Student: Which surface of the target, the ribonuclease P protein component from the Bacteroidota/Chlorobiota group, does this 71-residue minibinder cover?

Target: MEKRFTFGKHERLHSKFLIDQLFREGESFFKFPFKVLYLNVENAELKTNSVLVSVSKRNFKNATDRNKIKRLIREAYRLNKHLLVPLENTTKPYWNVAFVYTAKSILSFKEIERKIILILQSIKKQDEVSTF

Starting binder: QNPNEELSDDEAEEYAGDMFDQVQDLTKEVLKEMGLPGAEFNEENEGSITAALPRGIRRFVYLRALAKLQQ

Here is the predicted structure of the unmutated complex.
């Protein structure tokens, strides 16, 4: 198994504190079908990016459908996570990211993956143009 | 509530979803109360509504959402 295509437990957000921090302090934007939140973090112990995937229970009452969507998003991220490289010259080089799926239908994997790629590129570009 | 609590994948995803829903609801209420143009919500702009608020108001909305989840 090649490391660049893994998506292990340490790459998934589990800390209530870090999830709260993301919603309190994170930057956010919308690119259909996703609401995206992100924040740079130190993550000195694990030295990796971390990702959370959520699907709206309001739009999908059936847990099977939500799990299907989550699997599509996780796969799209796993294949494309190399686009989101750690920042250089900072004490907070790693990314915490949340993808919240807000569409009312289940999109194809191809469309989900295309949007994930655009999102990951947009997050990196935000840092490059984020000056005063 | 334990801020250092580690959640399972399912718990974390559900917590984040609940937080997102509360933030969206409160944001819609604030925008309506402020009478802001473009408060019409559709699938394409619903997720961007919090970005339309000043950052101080966004933090206030988050804190209110958190309080609702802790009940």

Tutor: Its first helix lies across a hydrophobic patch around target F23, L52 and V100, bordered by lysines and arginines. Every structure here, and every gain, loss or tie, is computed rather than measured.

Student: Binder E13 forms salt bridges with target K70 and R74. Would you expect E to R at position 13 to loosen the hold?

Tutor: No, the predicted hold is about the same. Arginine sits near the like-charged K70, but a new bridge from binder D9 to target R74 may compensate.

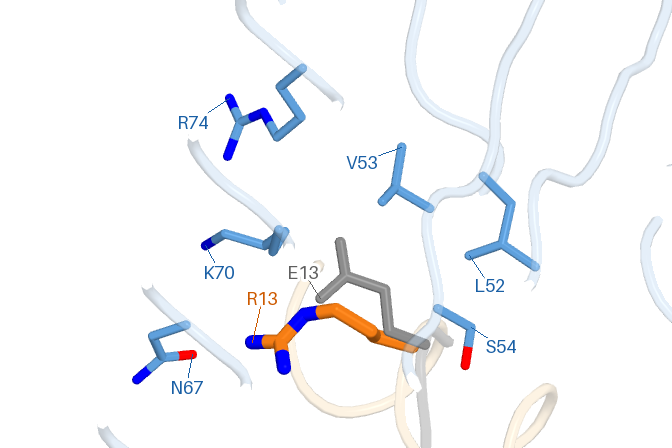
E to R at position 13 near target K70 and R74, with the old side chain gray, the new orange and target residues blue. These views use one predicted model apiece and draw its polar contacts as dashes; a bond that most other predictions lack is treated as absent in the text.

Student: Binder D9 pairs with target R12 and hydrogen-bonds to H14. Which way does D to Y at position 9 shift affinity?

Tutor: Upward, as modelled, making this the running best. Tyrosine lies against target K9, R12 and H14 and bonds to K9's backbone, though shedding aspartate could also matter.

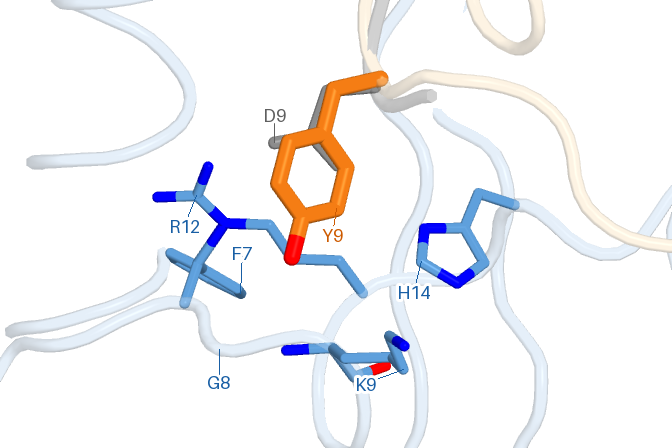
D to Y at position 9, with target K9, R12 and H14.

Student: Binder Y15 touches target K16 and I19 and hydrogen-bonds to D20. How would you classify Y to W at position 15?

Tutor: Predicted binding is decreased. Tryptophan keeps only I19, suggesting the other contacts matter.

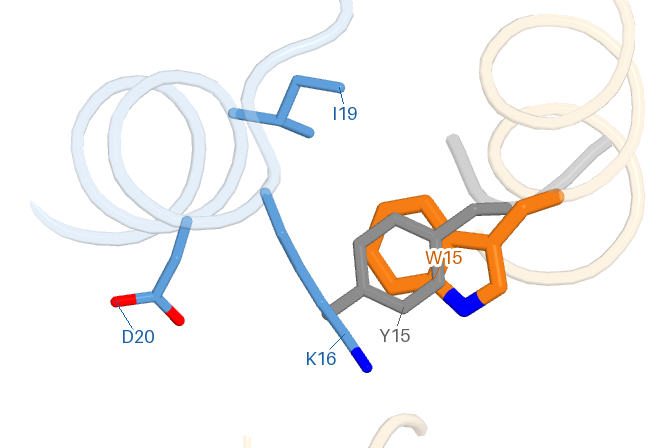
Y to W at position 15, with target K16, I19 and D20.

Student: Binder G17's backbone bonds to target S54, and binder M19 touches target F23. Is binding lower or higher after G to E at position 17 plus M to F at position 19?

Tutor: Essentially the same, by prediction. The binder shifts, glutamate meets target S56 and K57, and phenylalanine keeps F23. Their separate effects are unknown.

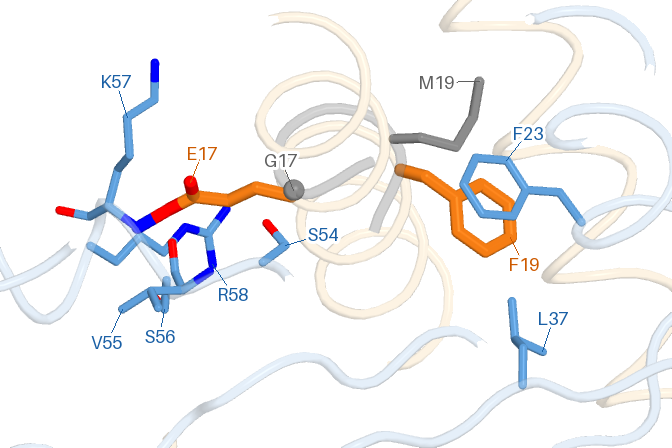
G to E at position 17 and M to F at position 19, with target F23, S56 and K57.

Student: Binder E14 forms a salt bridge with target K57. Your verdict on E to Y at position 14?

Tutor: A predicted help, and it joins the running best. Tyrosine rests against K57, and the binder resettles, its second helix reaching target E27 and S130, which may explain the gain.

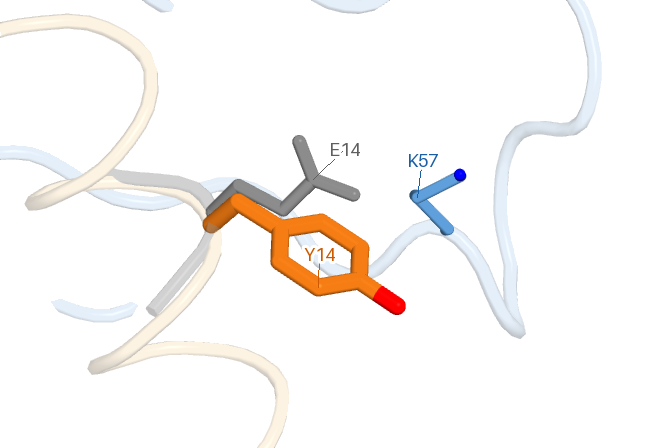
E to Y at position 14, with target K57.

Student: Would M to L at position 19, which contacts target F23, loosen the hold?

Tutor: Yes, the modelled hold loosens. Leucine still meets F23, but binder A16 no longer does, so perhaps its shape disturbs neighbouring packing.

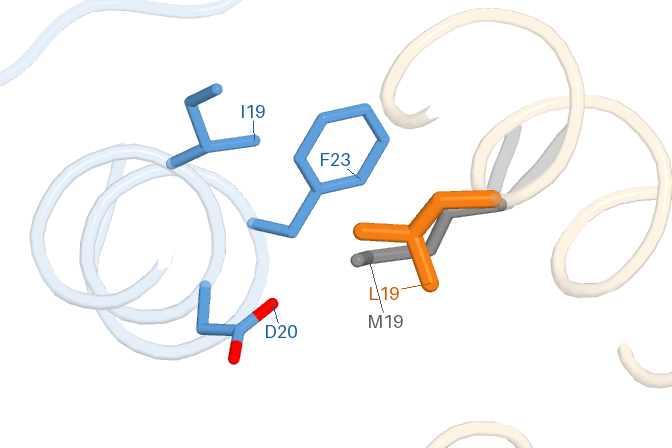
M to L at position 19, with target F23.

Student: Which way does affinity move with Y to H at position 15, where tyrosine meets target K16, I19 and D20?

Tutor: Downward, in the prediction. Histidine retains all those partners and the hydrogen bond; its smaller ring may simply fill the site less well.

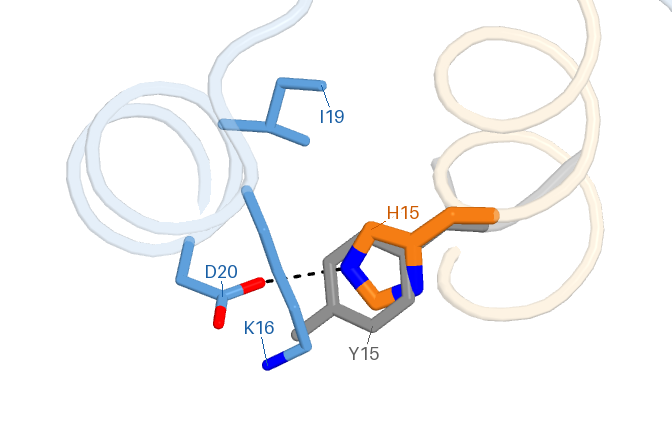
Y to H at position 15, with target K16, I19 and D20.

Student: Binder R55 pairs with target E27 and touches F132. How would you classify R to H at position 55?

Tutor: Computed binding is about unchanged. Histidine touches target S130 instead, so the salt bridge seems dispensable.

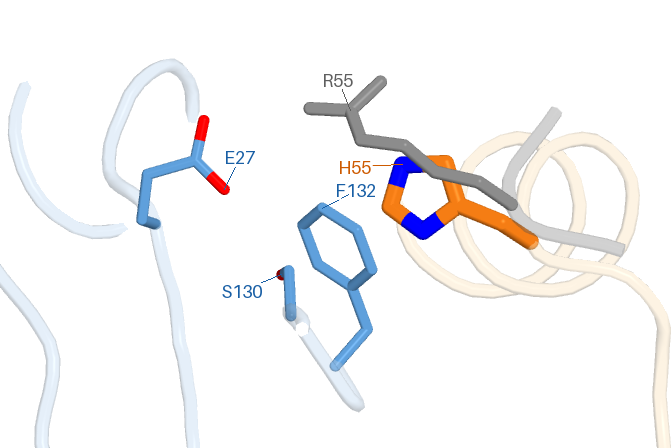
R to H at position 55, with target E27, S130 and F132.

Student: Binder D21 contacts target S56 and R58, while the binder's own R58 bonds to target S130. Is binding lower or higher after D to T at position 21 plus R to F at position 58?

Tutor: Far lower, as predicted. Threonine only grazes its partners, and phenylalanine meets target F23, K35 and L37 as the binder shifts. Either replacement could be responsible.

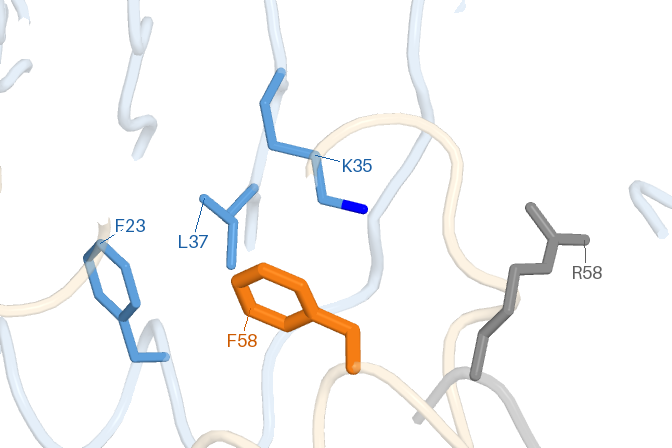
R to F at position 58, with target F23, K35 and L37 and the old binder laid onto the new pose.

Student: Binder Y9 lies against target K9, R12 and H14. Is Y to S at position 9 a help or a hindrance?

Tutor: Neither, really, in the model, so tyrosine stays. Serine scarcely reaches R12, suggesting the earlier gain owed more to removing aspartate than to adding a ring.

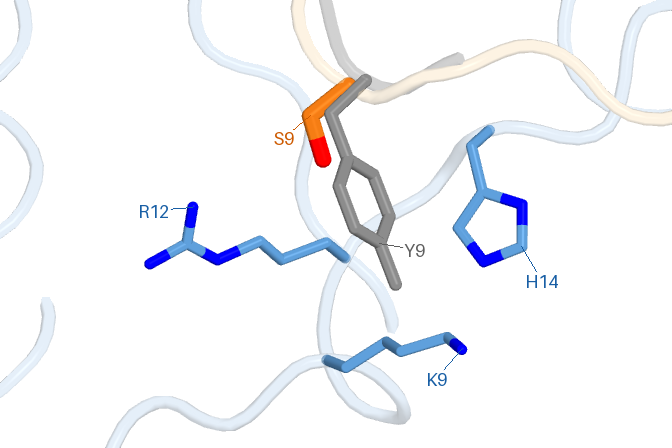
Y to S at position 9, with target K9, R12 and H14.

Student: Would G to Q at position 17, whose backbone bonds to target S54, loosen the hold?

Tutor: Yes, the predicted hold loosens greatly. Glutamine reaches target S54, V55 and K70, but binder E13 loses target V53 and its bond to S54. Crowding is plausible; the earlier glutamate may have escaped it through a shifted pose.

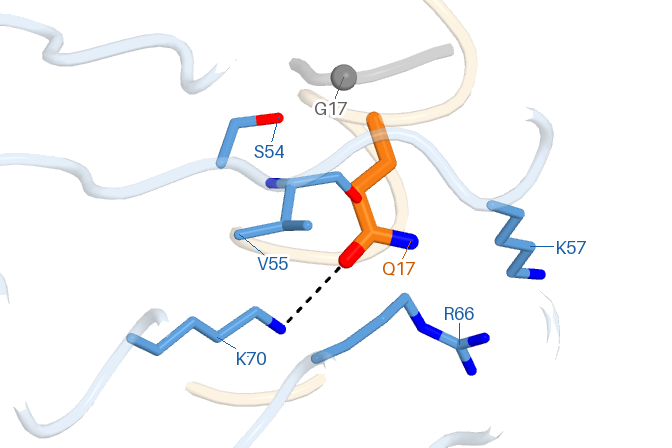
G to Q at position 17, with target S54, V55 and K70.

Student: Binder R59 bonds to target R24's backbone and touches F132. Which way does R to I at position 59 shift affinity?

Tutor: Downward, as computed. The binder moves, and isoleucine only brushes R24. Losing the side-chain hydrogen bond probably contributes.

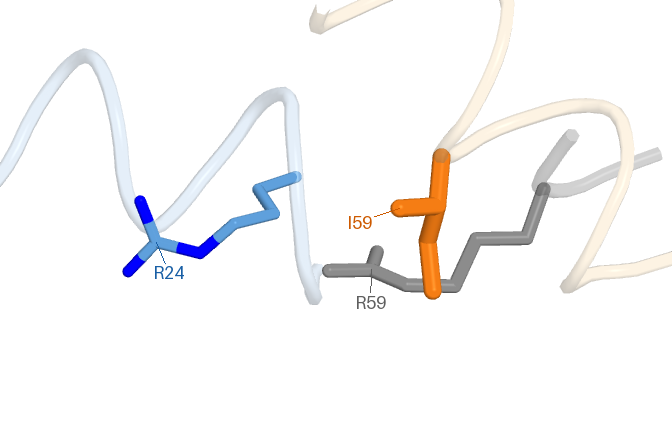
R to I at position 59, with target R24 and the old binder laid onto the new pose.

Student: Binder T50 bonds to target T131's backbone, and binder L66 touches target R24. How would you classify T to L at position 50 plus L to E at position 66?

Tutor: Predicted binding is sharply decreased. Leucine finds no stable partner, glutamate keeps R24, and the second helix loses bonds to the target backbone at F23, R24 and S130. That may explain it, but this trial cannot apportion blame.

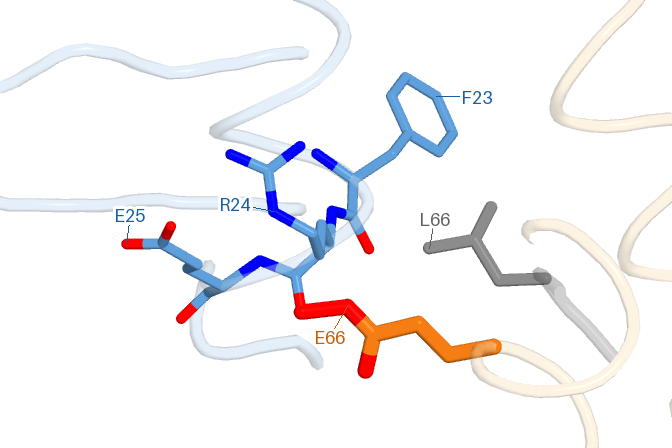
L to E at position 66, with target F23, R24 and E25.

Student: Binder D21 contacts target S56 and R58, while binder L53 has no lasting partner. Is binding lower or higher after D to E at position 21 plus L to Y at position 53?

Tutor: Higher, by prediction, and both enter the running best. Glutamate keeps S56 and adds a salt bridge to target R58, perhaps through longer reach. Tyrosine makes no lasting contact, though binder F41 now meets target F30 and T102. Neither replacement earns sole credit.

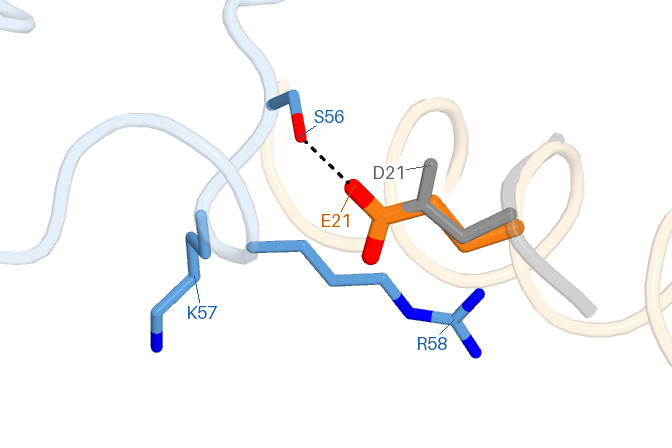
D to E at position 21, with target S56 and R58.

Student: Binder E5 and target K16 bond backbone to backbone. Your verdict on E to F at position 5?

Tutor: A predicted hindrance. Phenylalanine hardly reaches K16 and the bond disappears; glutamate may better suit this basic neighbourhood.

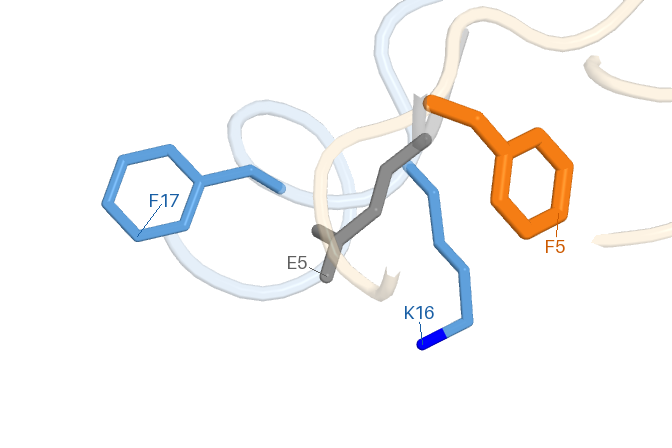
E to F at position 5, with target K16 and F17.

Student: Binder V61 has no consistent target contact. Would V to A at position 61 loosen the hold?

Tutor: Yes, in the model. Alanine has none either, but binder F41 and E43 lose packing against the target, so valine may support the fold that positions them.

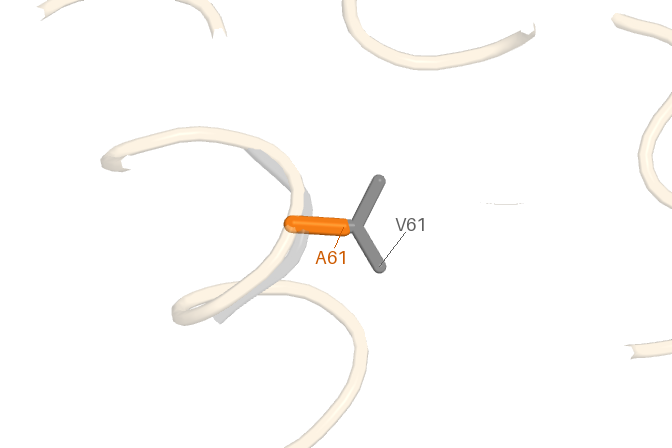
V to A at position 61, with no target residue close enough to draw.

Student: Binder Q1 touches target F17. Which way does Q to Y at position 1 shift affinity?

Tutor: Neither way, by prediction. Tyrosine loses that contact, which apparently contributes little.

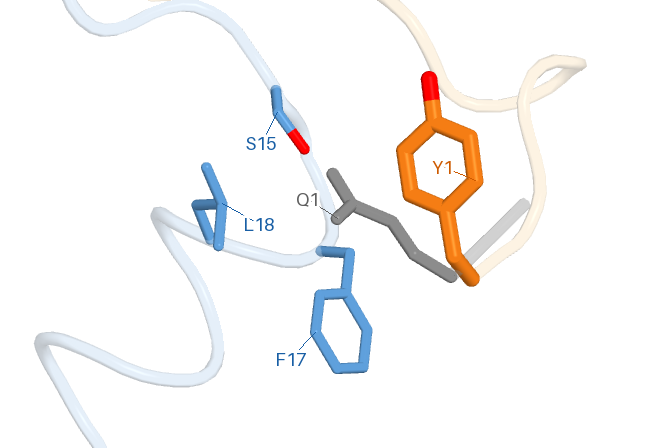
Q to Y at position 1, with target F17.

Student: Binder L63 just grazes target R24. How would you classify L to E at position 63?

Tutor: Computed binding is decreased. Glutamate finds no partner, while binder A16 loses target F23 and binder F41 loses its contacts, suggesting an indirect effect.

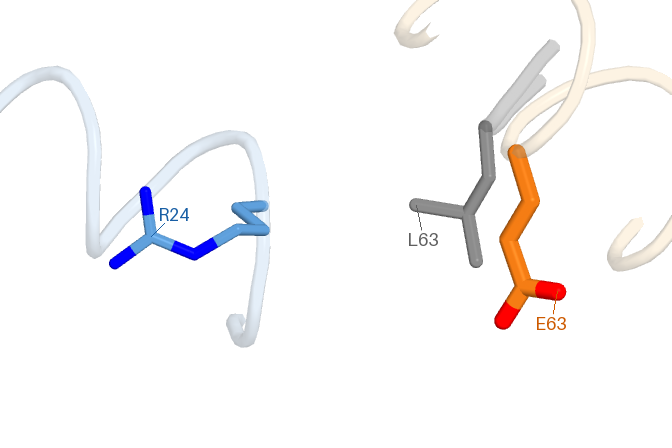
L to E at position 63, with target R24.

Student: Which design is best overall, and what does this target want?

Tutor: The best carries D to Y at position 9, E to Y at position 14, D to E at position 21 and L to Y at position 53. It is predicted to bind far better than the start, with a confidently modelled interface.

Its sequence: QNPNEELSYDEAEYYAGDMFEQVQDLTKEVLKEMGLPGAEFNEENEGSITAAYPRGIRRFVYLRALAKLQQ

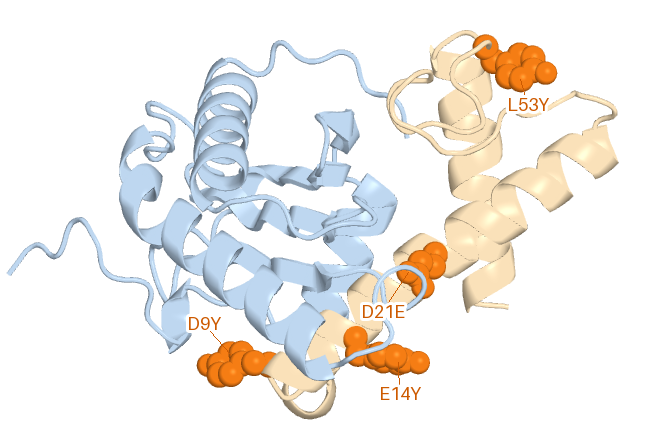
The final complex, with the target pale blue, the binder pale orange and changed side chains as orange spheres.

Tutor: The predictions favor a first helix with hydrophobic A16, M19 and F20 over target F23, flanked by acidic E13, E21 and D25 facing the target's basic rim. They prefer tyrosine at binder positions 14 and 15, accept tyrosine or serine at 9, and support keeping glycine at 17, glutamate at 5 and arginine at 59.

They discourage glutamine at 17, leucine at 19, and tryptophan or histidine at 15. They also favor leaving binder V61 and L63 in place, since residues that hardly meet the target may still support those that do.